This tutorial follows a small binder, 78 residues long, as it is changed step by step against a GIY-YIG domain-containing protein from Actinomycetes. The sequence used may be only one domain of that protein.

Target sequence: MTAPAGTVGTVYLIHFDRPYRHAAHYTGWTVDLDTRLAEHAAGRGARLLAVVQAAGIGWRLARTWPGTRSRERQIKKQGGASRFCPLCGVRPHAT

Starting binder: SDKTVTIDAPGVTKDGRVRRVRLRITFEPNGRIIVRAPGARVEVLEDRSPNMFLFRVYSDEGNFIMIVPKSEVLRRLQ

Predicted structure:
Amino acid sequence: MTAPAGTVGTVYLIHFDRPYRHAAHYTGWTVDLDTRLAEHAAGRGARLLAVVQAAGIGWRLARTWPGTRSRERQIKKQGGASRFCPLCGVRPHAT
Amino acid sequence: SDKTVTIDAPGVTKDGRVRRVRLRITFEPNGRIIVRAPGARVEVLEDRSPNMFLFRVYSDEGNFIMIVPKSEVLRRLQ
């Protein structure tokens, strides 16, 4: 099921705590971010996130934008998601 | 007795940008989890996932969702 073209939703960026193969981020789009994140946390809705979880790699929400699916595609196409990710190169805490 | 852990974790505010949130997570002997943050109310949305907590933070600066890997929290209980 897909929302009609032009529907404004939320583009979201997820940052992996360490890379899985070539991937360090996941970009998605949704009309209901809370529901979508709950799906991802349960291992559903994105194969990459499920395999990242299975590899024991934590991930966290890093950024959102308002936009359509076209905005999501633009962000994915640009590549270099680390340039837009405020969590890249940031230590989560000192111990 | 209760066990409490404090972490600084990223949250994404309603403007889509990251801010750091200091969370105090208390594990009660009965398995209940209580989460607190300065100046905010925190609701636990998901704690049954094997890998993640999902929290909603209600604050003066807006409400937002946080995902916190369980491994980060459990590592700190030691």
């Amino acid at each position: 099921m897909t929302a009609p073209a032009g529907t404004v939703g939320t583009v979201y960026l997820i940052h992996f705590d360490r890379p899985y193969r070539h991937a360090a981020h996941y970009t998605g789009w949704t009309v209901d971010l809370d529901t979508r994140l709950a799906e991802h946390a349960a291992g559903r809705g994105a194969r990459l996130l499920a395999v990242v979880q299975a590899a024991g790699i934590g991930w966290r929400l890093a950024r959102t934008w308002p936009g359509t699916r076209s905005r999501e595609r633009q962000i994915k196409k640009q590549g270099g998601a680390s340039r837009f990710c405020p969590l890249c190169g940031v230590r989560p805490h000192a111990t | 007795s209760d066990k409490t852990v404090t972490i600084d974790a990223p949250g994404v505010t309603k403007d889509g940008r990251v801010r750091r949130v200091r969370l105090r997570i208390t594990f009660e002997p009965n398995g209940r989890i209580i989460v607190r943050a300065p100046g905010a109310r925190v609701e636990v949305l998901e704690d049954r996932s094997p890998n993640m907590f999902l929290f909603r933070v209600y604050s003066d600066e807006g409400n937002f969702i946080m995902i916190v890997p369980k491994s980060e929290v459990l590592r700190r209980l030691q």

The site poses a mixed chemical problem. Target helices offer a greasy surface of Leu33, Leu37, Ala38, Ala41 and Ala42, with the acidic Asp34 among them. A neighboring strand, Trp59 to Arg63, alternates nonpolar residues with two positive arginines. A loop running from Pro86 to Thr95 adds more nonpolar surface, plus His93. A binder has to cover the grease while giving the charges and exposed backbone suitable partners.

Structures and binding changes here are all computed, and no measurement has confirmed them; whether any of these designs really binds is unknown. Each mutant is compared with the baseline, the best design so far, and replaces it only if its predicted effect is positive.

## Mutant 1: strands 1 and 2

The first mutant is Pro10Glu + Arg20Phe, and its predicted effect is strongly negative. In the baseline, Pro10 on strand 1 rests against target Arg60 and Leu87, while Arg20 on strand 2 hydrogen-bonds to the backbone of Pro92. The mutant's contacts are too uncertain to read. Placing a charged glutamate near nonpolar Leu87 may be part of the cost, but the pair cannot be separated. The baseline stays.

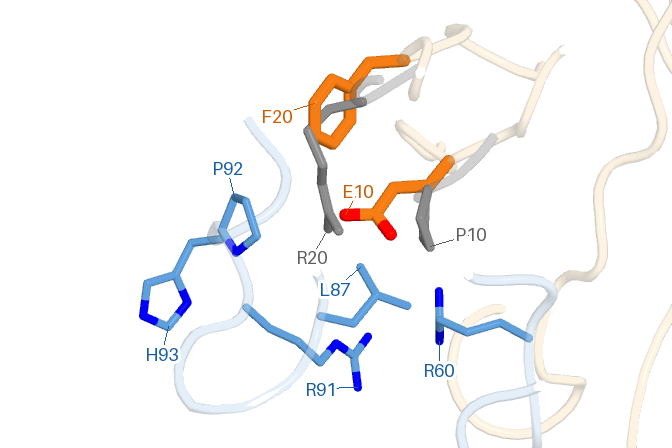
Close-up of Pro10Glu + Arg20Phe, old side chains gray and new ones orange, with target residues Arg60, Leu87, Arg91, Pro92 and His93 in blue. Only one of the repeated predictions is pictured each time, with dashes for its possible hydrogen bonds; the text goes by what most predictions agree on, which may be fewer bonds.

## Mutant 2: strand 5

For Leu54Ile + Arg56Lys, the predicted effect is neutral, so the baseline is kept. Leu54 covers target Leu37 and Ala38; Ile54 keeps only Leu37. Arg56 forms a salt bridge with Asp34, and Lys56 preserves it. Both mutations retain the character of the original side chain, greasy in one case and positive in the other, which probably explains the small change.

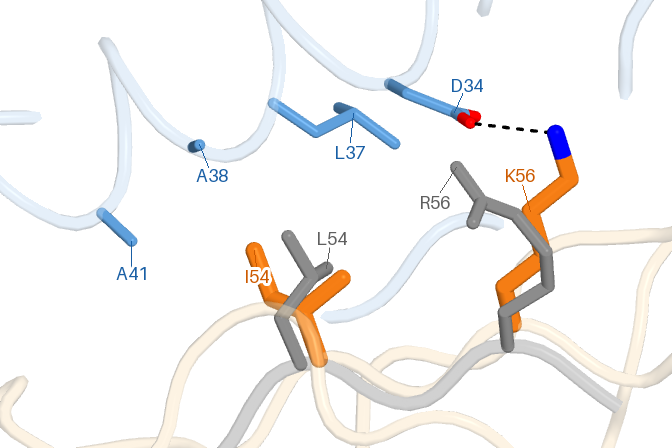
Close-up of Leu54Ile + Arg56Lys with target residues Asp34, Leu37, Ala38 and Ala41.

## Mutant 3: the loop before strand 5

Ser49Asn is a single mutation, and the predicted effect is negative. Ser49 sits in a loop, where its side chain hydrogen-bonds to the backbone of target Ala41 and touches that residue. No reliable contact can be assigned to Asn49. One inference is that a larger, polar amide suits this alanine-lined surface poorly. Ser49 remains in the baseline.

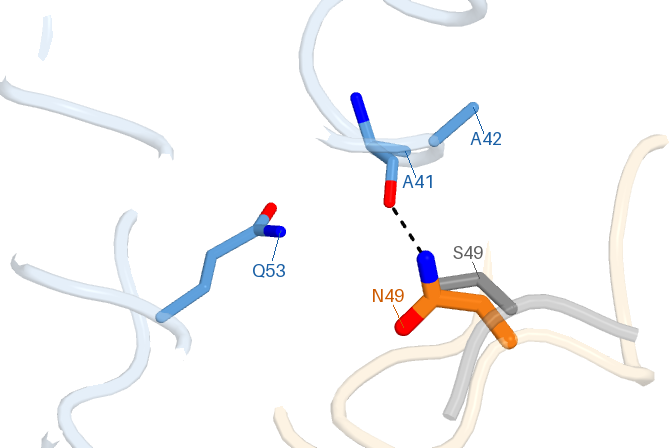
Close-up of Ser49Asn with target residues Ala41, Ala42 and Gln53.

## Mutant 4: the start of strand 1

With Asp8Leu, the predicted effect is positive, and the mutant becomes the baseline. Asp8 has only a marginal contact with target Pro92, whereas Leu8 settles against Ala94. Nearby, Val12 trades Leu61 and Arg63 for Pro86 and Leu87, and Val18 gains Val90. The likely reason is polarity: a nonpolar side chain matches this stretch of the target better than a charged one.

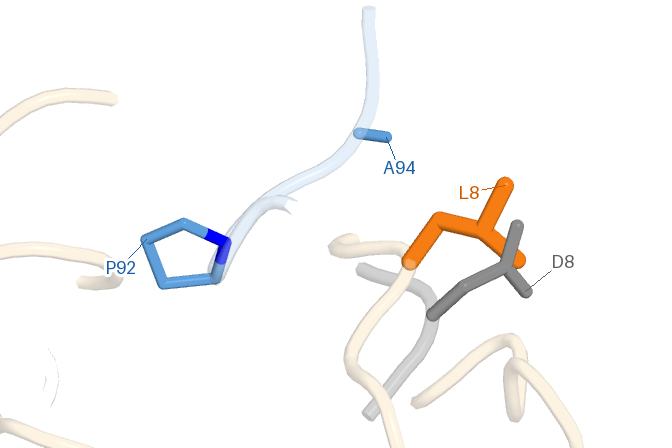
Close-up of Asp8Leu with target residues Pro92 and Ala94.

## Mutant 5: strands 1 and 6

Next comes Leu8Ile + Ile65Asp + Pro69Asp, with a predicted effect that is strongly negative. On strand 6 of the baseline, Ile65 nestles among target Leu33, Leu37 and Leu61, and Pro69 covers Gly58 and Arg60. The mutant yields no dependable contacts at the three positions. A negative charge among leucines is a plausible cause, though three mutations changed together. None is carried forward.

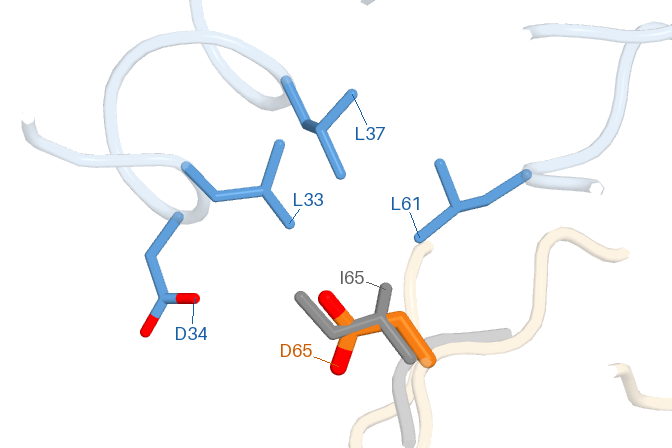
Close-up of Ile65Asp, laid onto the earlier design's pose, with target residues Leu33, Asp34, Leu37 and Leu61.

## Mutant 6: strands 1 and 2 again

Ala9Asn + Arg20Trp leaves the baseline in place: the predicted effect is neutral. Ala9 makes slight contact with target Arg60, and Asn9 hydrogen-bonds to it. Arg20, which now bonds to the backbone of Arg91, gives way to a tryptophan lying against Leu87 and Val90. Val12 meanwhile loses Pro86 and Leu87 but regains Leu61 and Arg63. Gains and losses may roughly cancel.

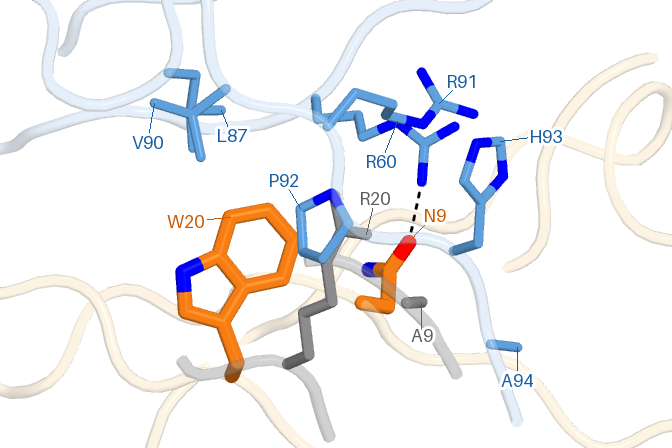
Close-up of Arg20Trp + Ala9Asn with target residues Arg60, Leu87, Val90, Arg91, Pro92, His93 and Ala94.

## Mutant 7: the outer and inner strands

In Leu8Phe + Ile65Thr, the predicted effect is negative. Phe8 holds no lasting contact, so the packing of Leu8 on target Ala94 disappears. Thr65 gains a hydrogen bond to Asp34 and still touches Leu37, but gives up Leu33 and Leu61. A smaller, more polar side chain probably fills this greasy spot less well; how much each mutation contributes is unknown. The baseline is unchanged.

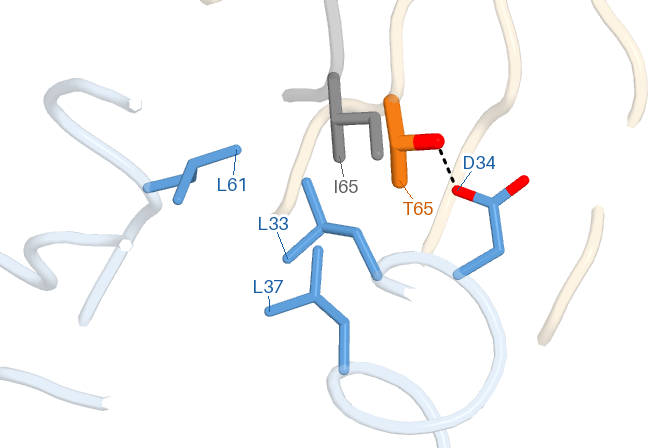
Close-up of Ile65Thr with target residues Leu33, Asp34, Leu37 and Leu61.

## Mutant 8: strands 1, 4 and 5

The triple mutant Ala9Asn + Glu46His + Leu54Ile has a predicted effect that is positive, and it is the new baseline. Asn9 again hydrogen-bonds to target Arg60. His46, on strand 4, has no lasting contact, much as Glu46 only grazed Ala38. The binder shifts, and Ile54 moves from Leu37 and Ala38 to Ala41. Pro10 gains a backbone hydrogen bond to Arg60, while Met52 loses Gly58 and Trp59. The new polar partner for Arg60 may help, but no single mutation can claim the gain.

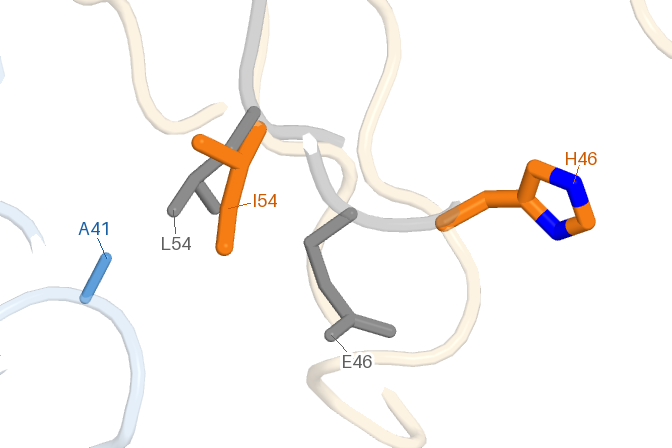
Close-up of Leu54Ile + Glu46His, the old binder laid onto the new pose, with target residue Ala41.

## Mutant 9: position 8 alone

Leu8Asp is tested by itself, and the predicted effect is negative. Asp8 keeps both the backbone hydrogen bonding with target Ala94 and the contact with its surface, so the contact pattern does not show the loss. The inference is again polarity: a charge is a poorer neighbor for alanine than leucine is. The baseline keeps Leu8.

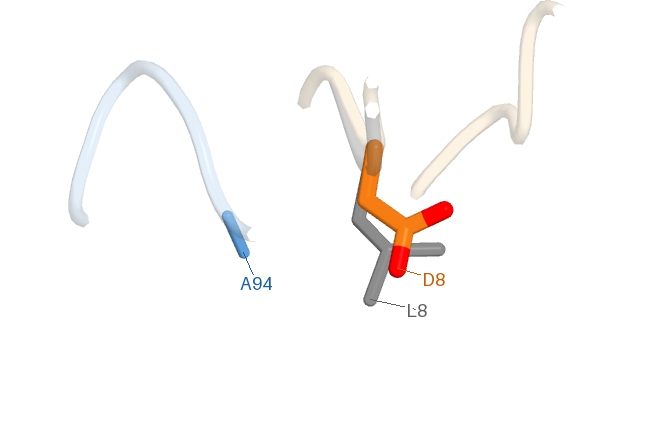
Close-up of Leu8Asp with target residue Ala94.

## Mutant 10: the turn between strands 1 and 2

Thr13Val + Asp15Pro + Gly16Asp changes the turn, and the predicted effect is strongly negative. In the baseline, Thr13 and Asp15 have no steady target contact, and Gly16 only grazes target Pro86. The mutant's contacts here cannot be trusted, so they explain nothing, and the three mutations remain entangled. The baseline holds.

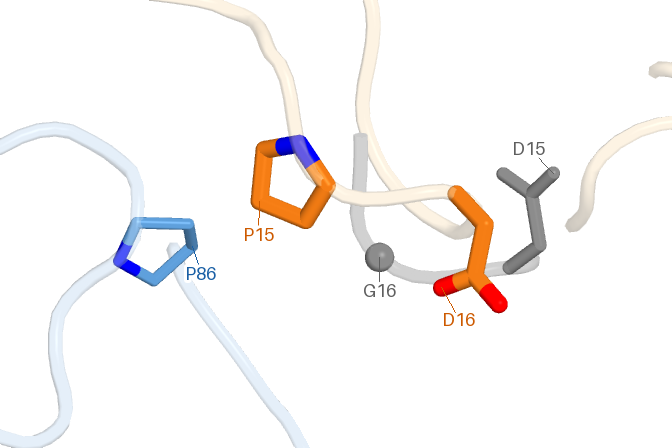
Close-up of Gly16Asp + Asp15Pro with target residue Pro86.

## Mutant 11: position 15 alone

Now Asp15Pro stands by itself, and once more the predicted effect is strongly negative. Asp15 lies in the loop without a steady target partner, so lost contacts do not account for the result. Proline's ring stiffens the backbone, and the harm may therefore arise within the binder's own turn. Asp15 stays in the baseline.

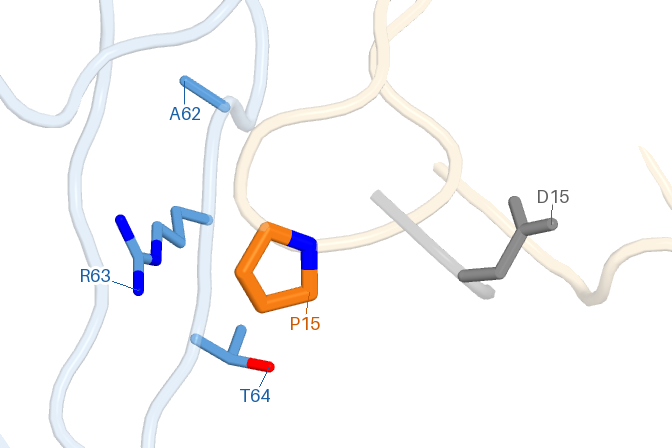
Close-up of Asp15Pro, laid onto the earlier design's pose, with target residues Ala62, Arg63 and Thr64.

## Mutant 12: positions 8 and 13

When Leu8Asp + Thr13Val are combined, the predicted effect is strongly negative, worse than the plain loss seen for Leu8Asp alone. Asp8 still meets target Ala94, and neither Thr13 nor Val13 has a steady contact. Arg56 even regains its salt bridge with Asp34, while Pro10 loses its backbone hydrogen bond to Arg60. These contacts do not explain the size of the drop. The baseline is retained.

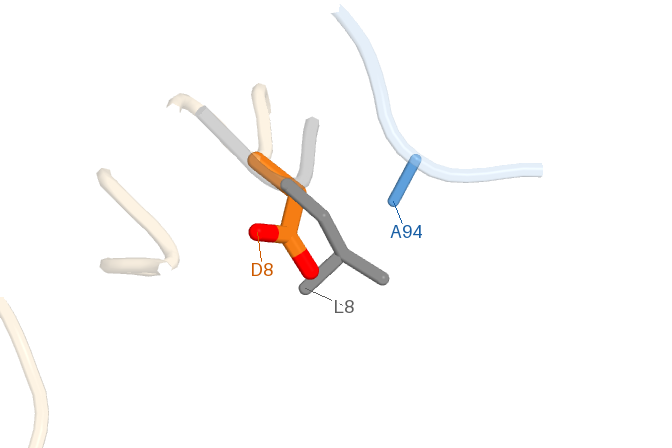
Close-up of Leu8Asp with target residue Ala94.

## Mutant 13: strand 6

Met66Ala has a predicted effect that is neutral, and it is not adopted. Met66 only brushes target Trp59 and Arg60; the smaller Ala66 still rests on Arg60. Elsewhere, Ile65 gains Leu61, but the hydrogen bonds from Pro10 to Arg60 and from Asn51 to Gln53 go. Methionine probably contributes little here, so trimming it costs little.

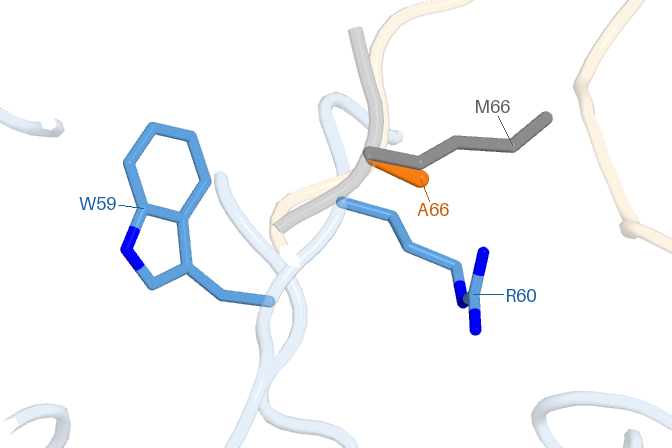
Close-up of Met66Ala with target residues Trp59 and Arg60.

## Mutant 14: strands 2 and 6

Gly16Asp + Ile67Thr brings a predicted effect that is positive, and the baseline moves to this mutant. Asp16 forms a salt bridge with target Arg63, where Gly16 could offer no charge. Thr67 still packs against Trp59 and adds a side-chain hydrogen bond to its backbone. The binder shifts: Ser49 recovers Ala41, but Leu8 loses its backbone pairing with Ala94. Opposite charges at Arg63 are a likely benefit, though the two mutations are not separated. Gly16Asp also appeared in mutant 10, but alongside Asp15Pro, which is strongly unfavorable alone.

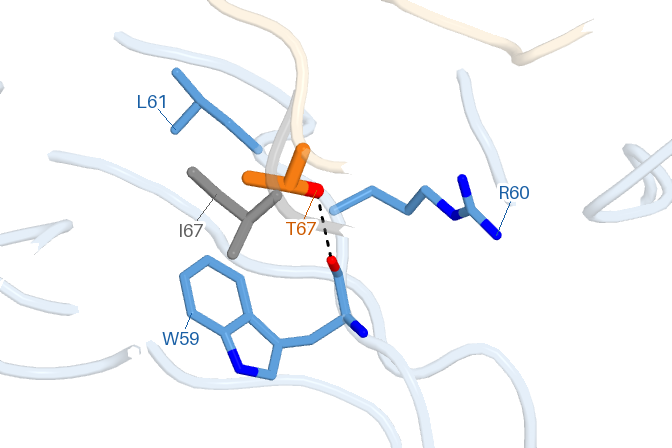
Close-up of Ile67Thr, the old binder laid onto the new pose, with target residues Trp59, Arg60 and Leu61.

## Mutant 15: strands 2 and 5

For Asp16Leu + Val18Ile + Arg56Asn, the predicted effect is strongly negative. The baseline pairs Asp16 with target Arg63 and Arg56 with Asp34, while Val18 covers Pro86, Leu87 and Val90. No trustworthy contacts remain to compare. Leucine and asparagine carry no charge, so losing both salt bridges is a reasonable suspicion, but the mutations are not tested singly. The baseline stands.

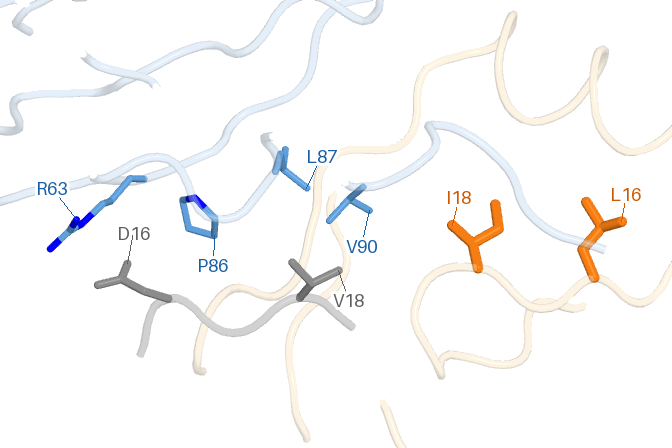
Close-up of Val18Ile + Asp16Leu, laid onto the earlier design's pose, with target residues Arg63, Pro86, Leu87 and Val90.

## Mutant 16: strands 1, 4 and 6

Asn9Ile + His46Val + Ile65Val gives a predicted effect that is negative. Ile9 cannot replace the side-chain hydrogen bond from Asn9 to target Arg60. Val46 still covers Ala38, as His46 does. The smaller Val65 touches Leu61 but no longer Leu33 or Leu37. Lost polarity at position 9 and lost bulk at 65 may both matter; the trio leaves their shares open. The baseline is not replaced.

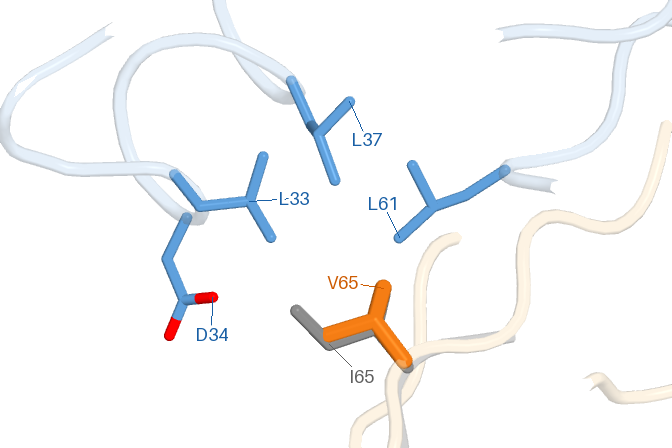
Close-up of Ile65Val with target residues Leu33, Asp34, Leu37 and Leu61.

## Mutant 17: position 49 again

Ser49Val, a single mutation, has a predicted effect that is positive and becomes the baseline. Val49 gives up the hydrogen bond to the backbone of target Ala41 and only skims Ala38 and Ala41. Its neighbors gain: Pro50 reaches Ala42, Asn51 bonds to the backbone of Ala41, and Met52 meets Gly58. Arg56, however, loses its salt bridge with Asp34. A nonpolar side chain may suit the alanine-rich surface, but the contacts explain the gain only partly.

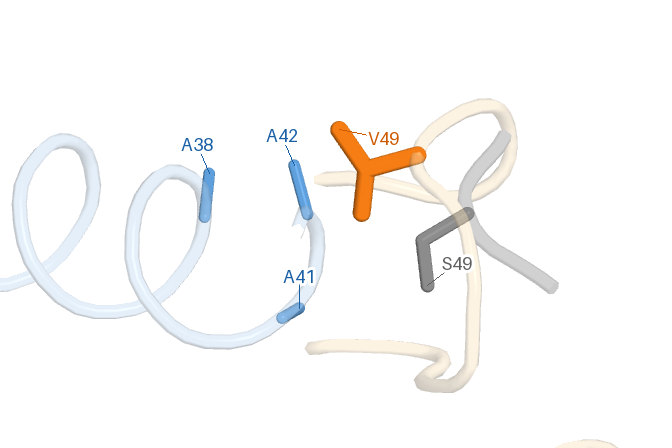
Close-up of Ser49Val with target residues Ala38, Ala41 and Ala42.

## Mutant 18: strand 2 and the helix

Arg22Met + Arg76Trp has a predicted effect that is strongly negative. Neither Arg22, on strand 2, nor Arg76, on the helix, has a steady target contact in the baseline, and the mutant's own contacts are unreliable. The interface therefore offers no explanation. Both arginines stay.

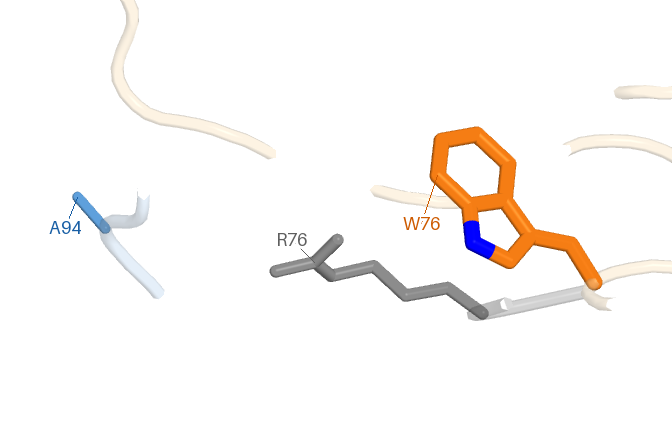
Close-up of Arg76Trp, laid onto the earlier design's pose, with target residue Ala94.

## The final design

The best design is mutant 17, which carries Asp8Leu, Ala9Asn, Gly16Asp, Glu46His, Ser49Val, Leu54Ile and Ile67Thr. Against the starting binder, its predicted effect is strongly positive.

Final binder: SDKTVTILNPGVTKDDRVRRVRLRITFEPNGRIIVRAPGARVEVLHDRVPNMFIFRVYSDEGNFIMTVPKSEVLRRLQ

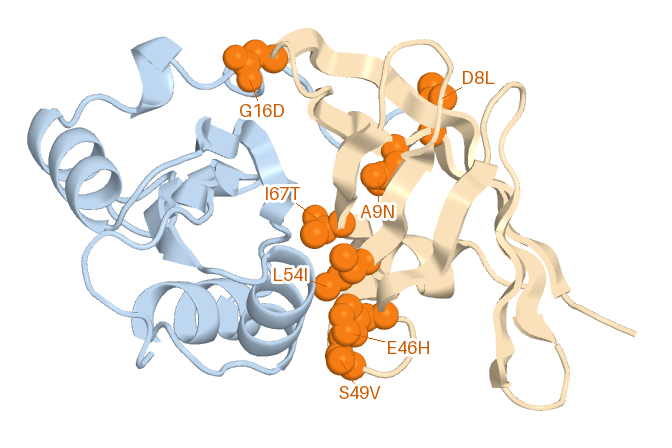
The whole final complex, target pale blue and binder pale orange, with side chains that differ from the start shown as orange spheres.

## What this target wants from a binder

Facing the loop from Pro86 to Ala94, the predictions favor nonpolar side chains at binder positions 8, 10, 12 and 18. Leucine at 8 has the clearest support, since aspartate does worse there when tested alone.

The target's arginines call for polar or acidic partners: Asn9 and Glu72 for Arg60, and Asp16 for Arg63. Support for Asn9 and Asp16 comes only from combined mutations. Arg20 bonds to the backbone of Arg91, yet a tryptophan there, paired with Asn9, is neutral.

Against the helices, Ile54 and a bulky nonpolar residue at 65 fit the greasy surface. Aspartate, threonine and valine at 65 all appear in unfavorable mutants, though never alone. At 49, tested singly each time, valine is favored over serine, and serine over asparagine. On the Trp59 strand, Thr67 combines packing with a hydrogen bond to the backbone.

The predictions advise against proline at 15 and charge at 8. Arg56 looks less essential, because the final model lacks its salt bridge with Asp34. Positions without target contacts still deserve care: Asp15 shows that a residue can matter without touching the target.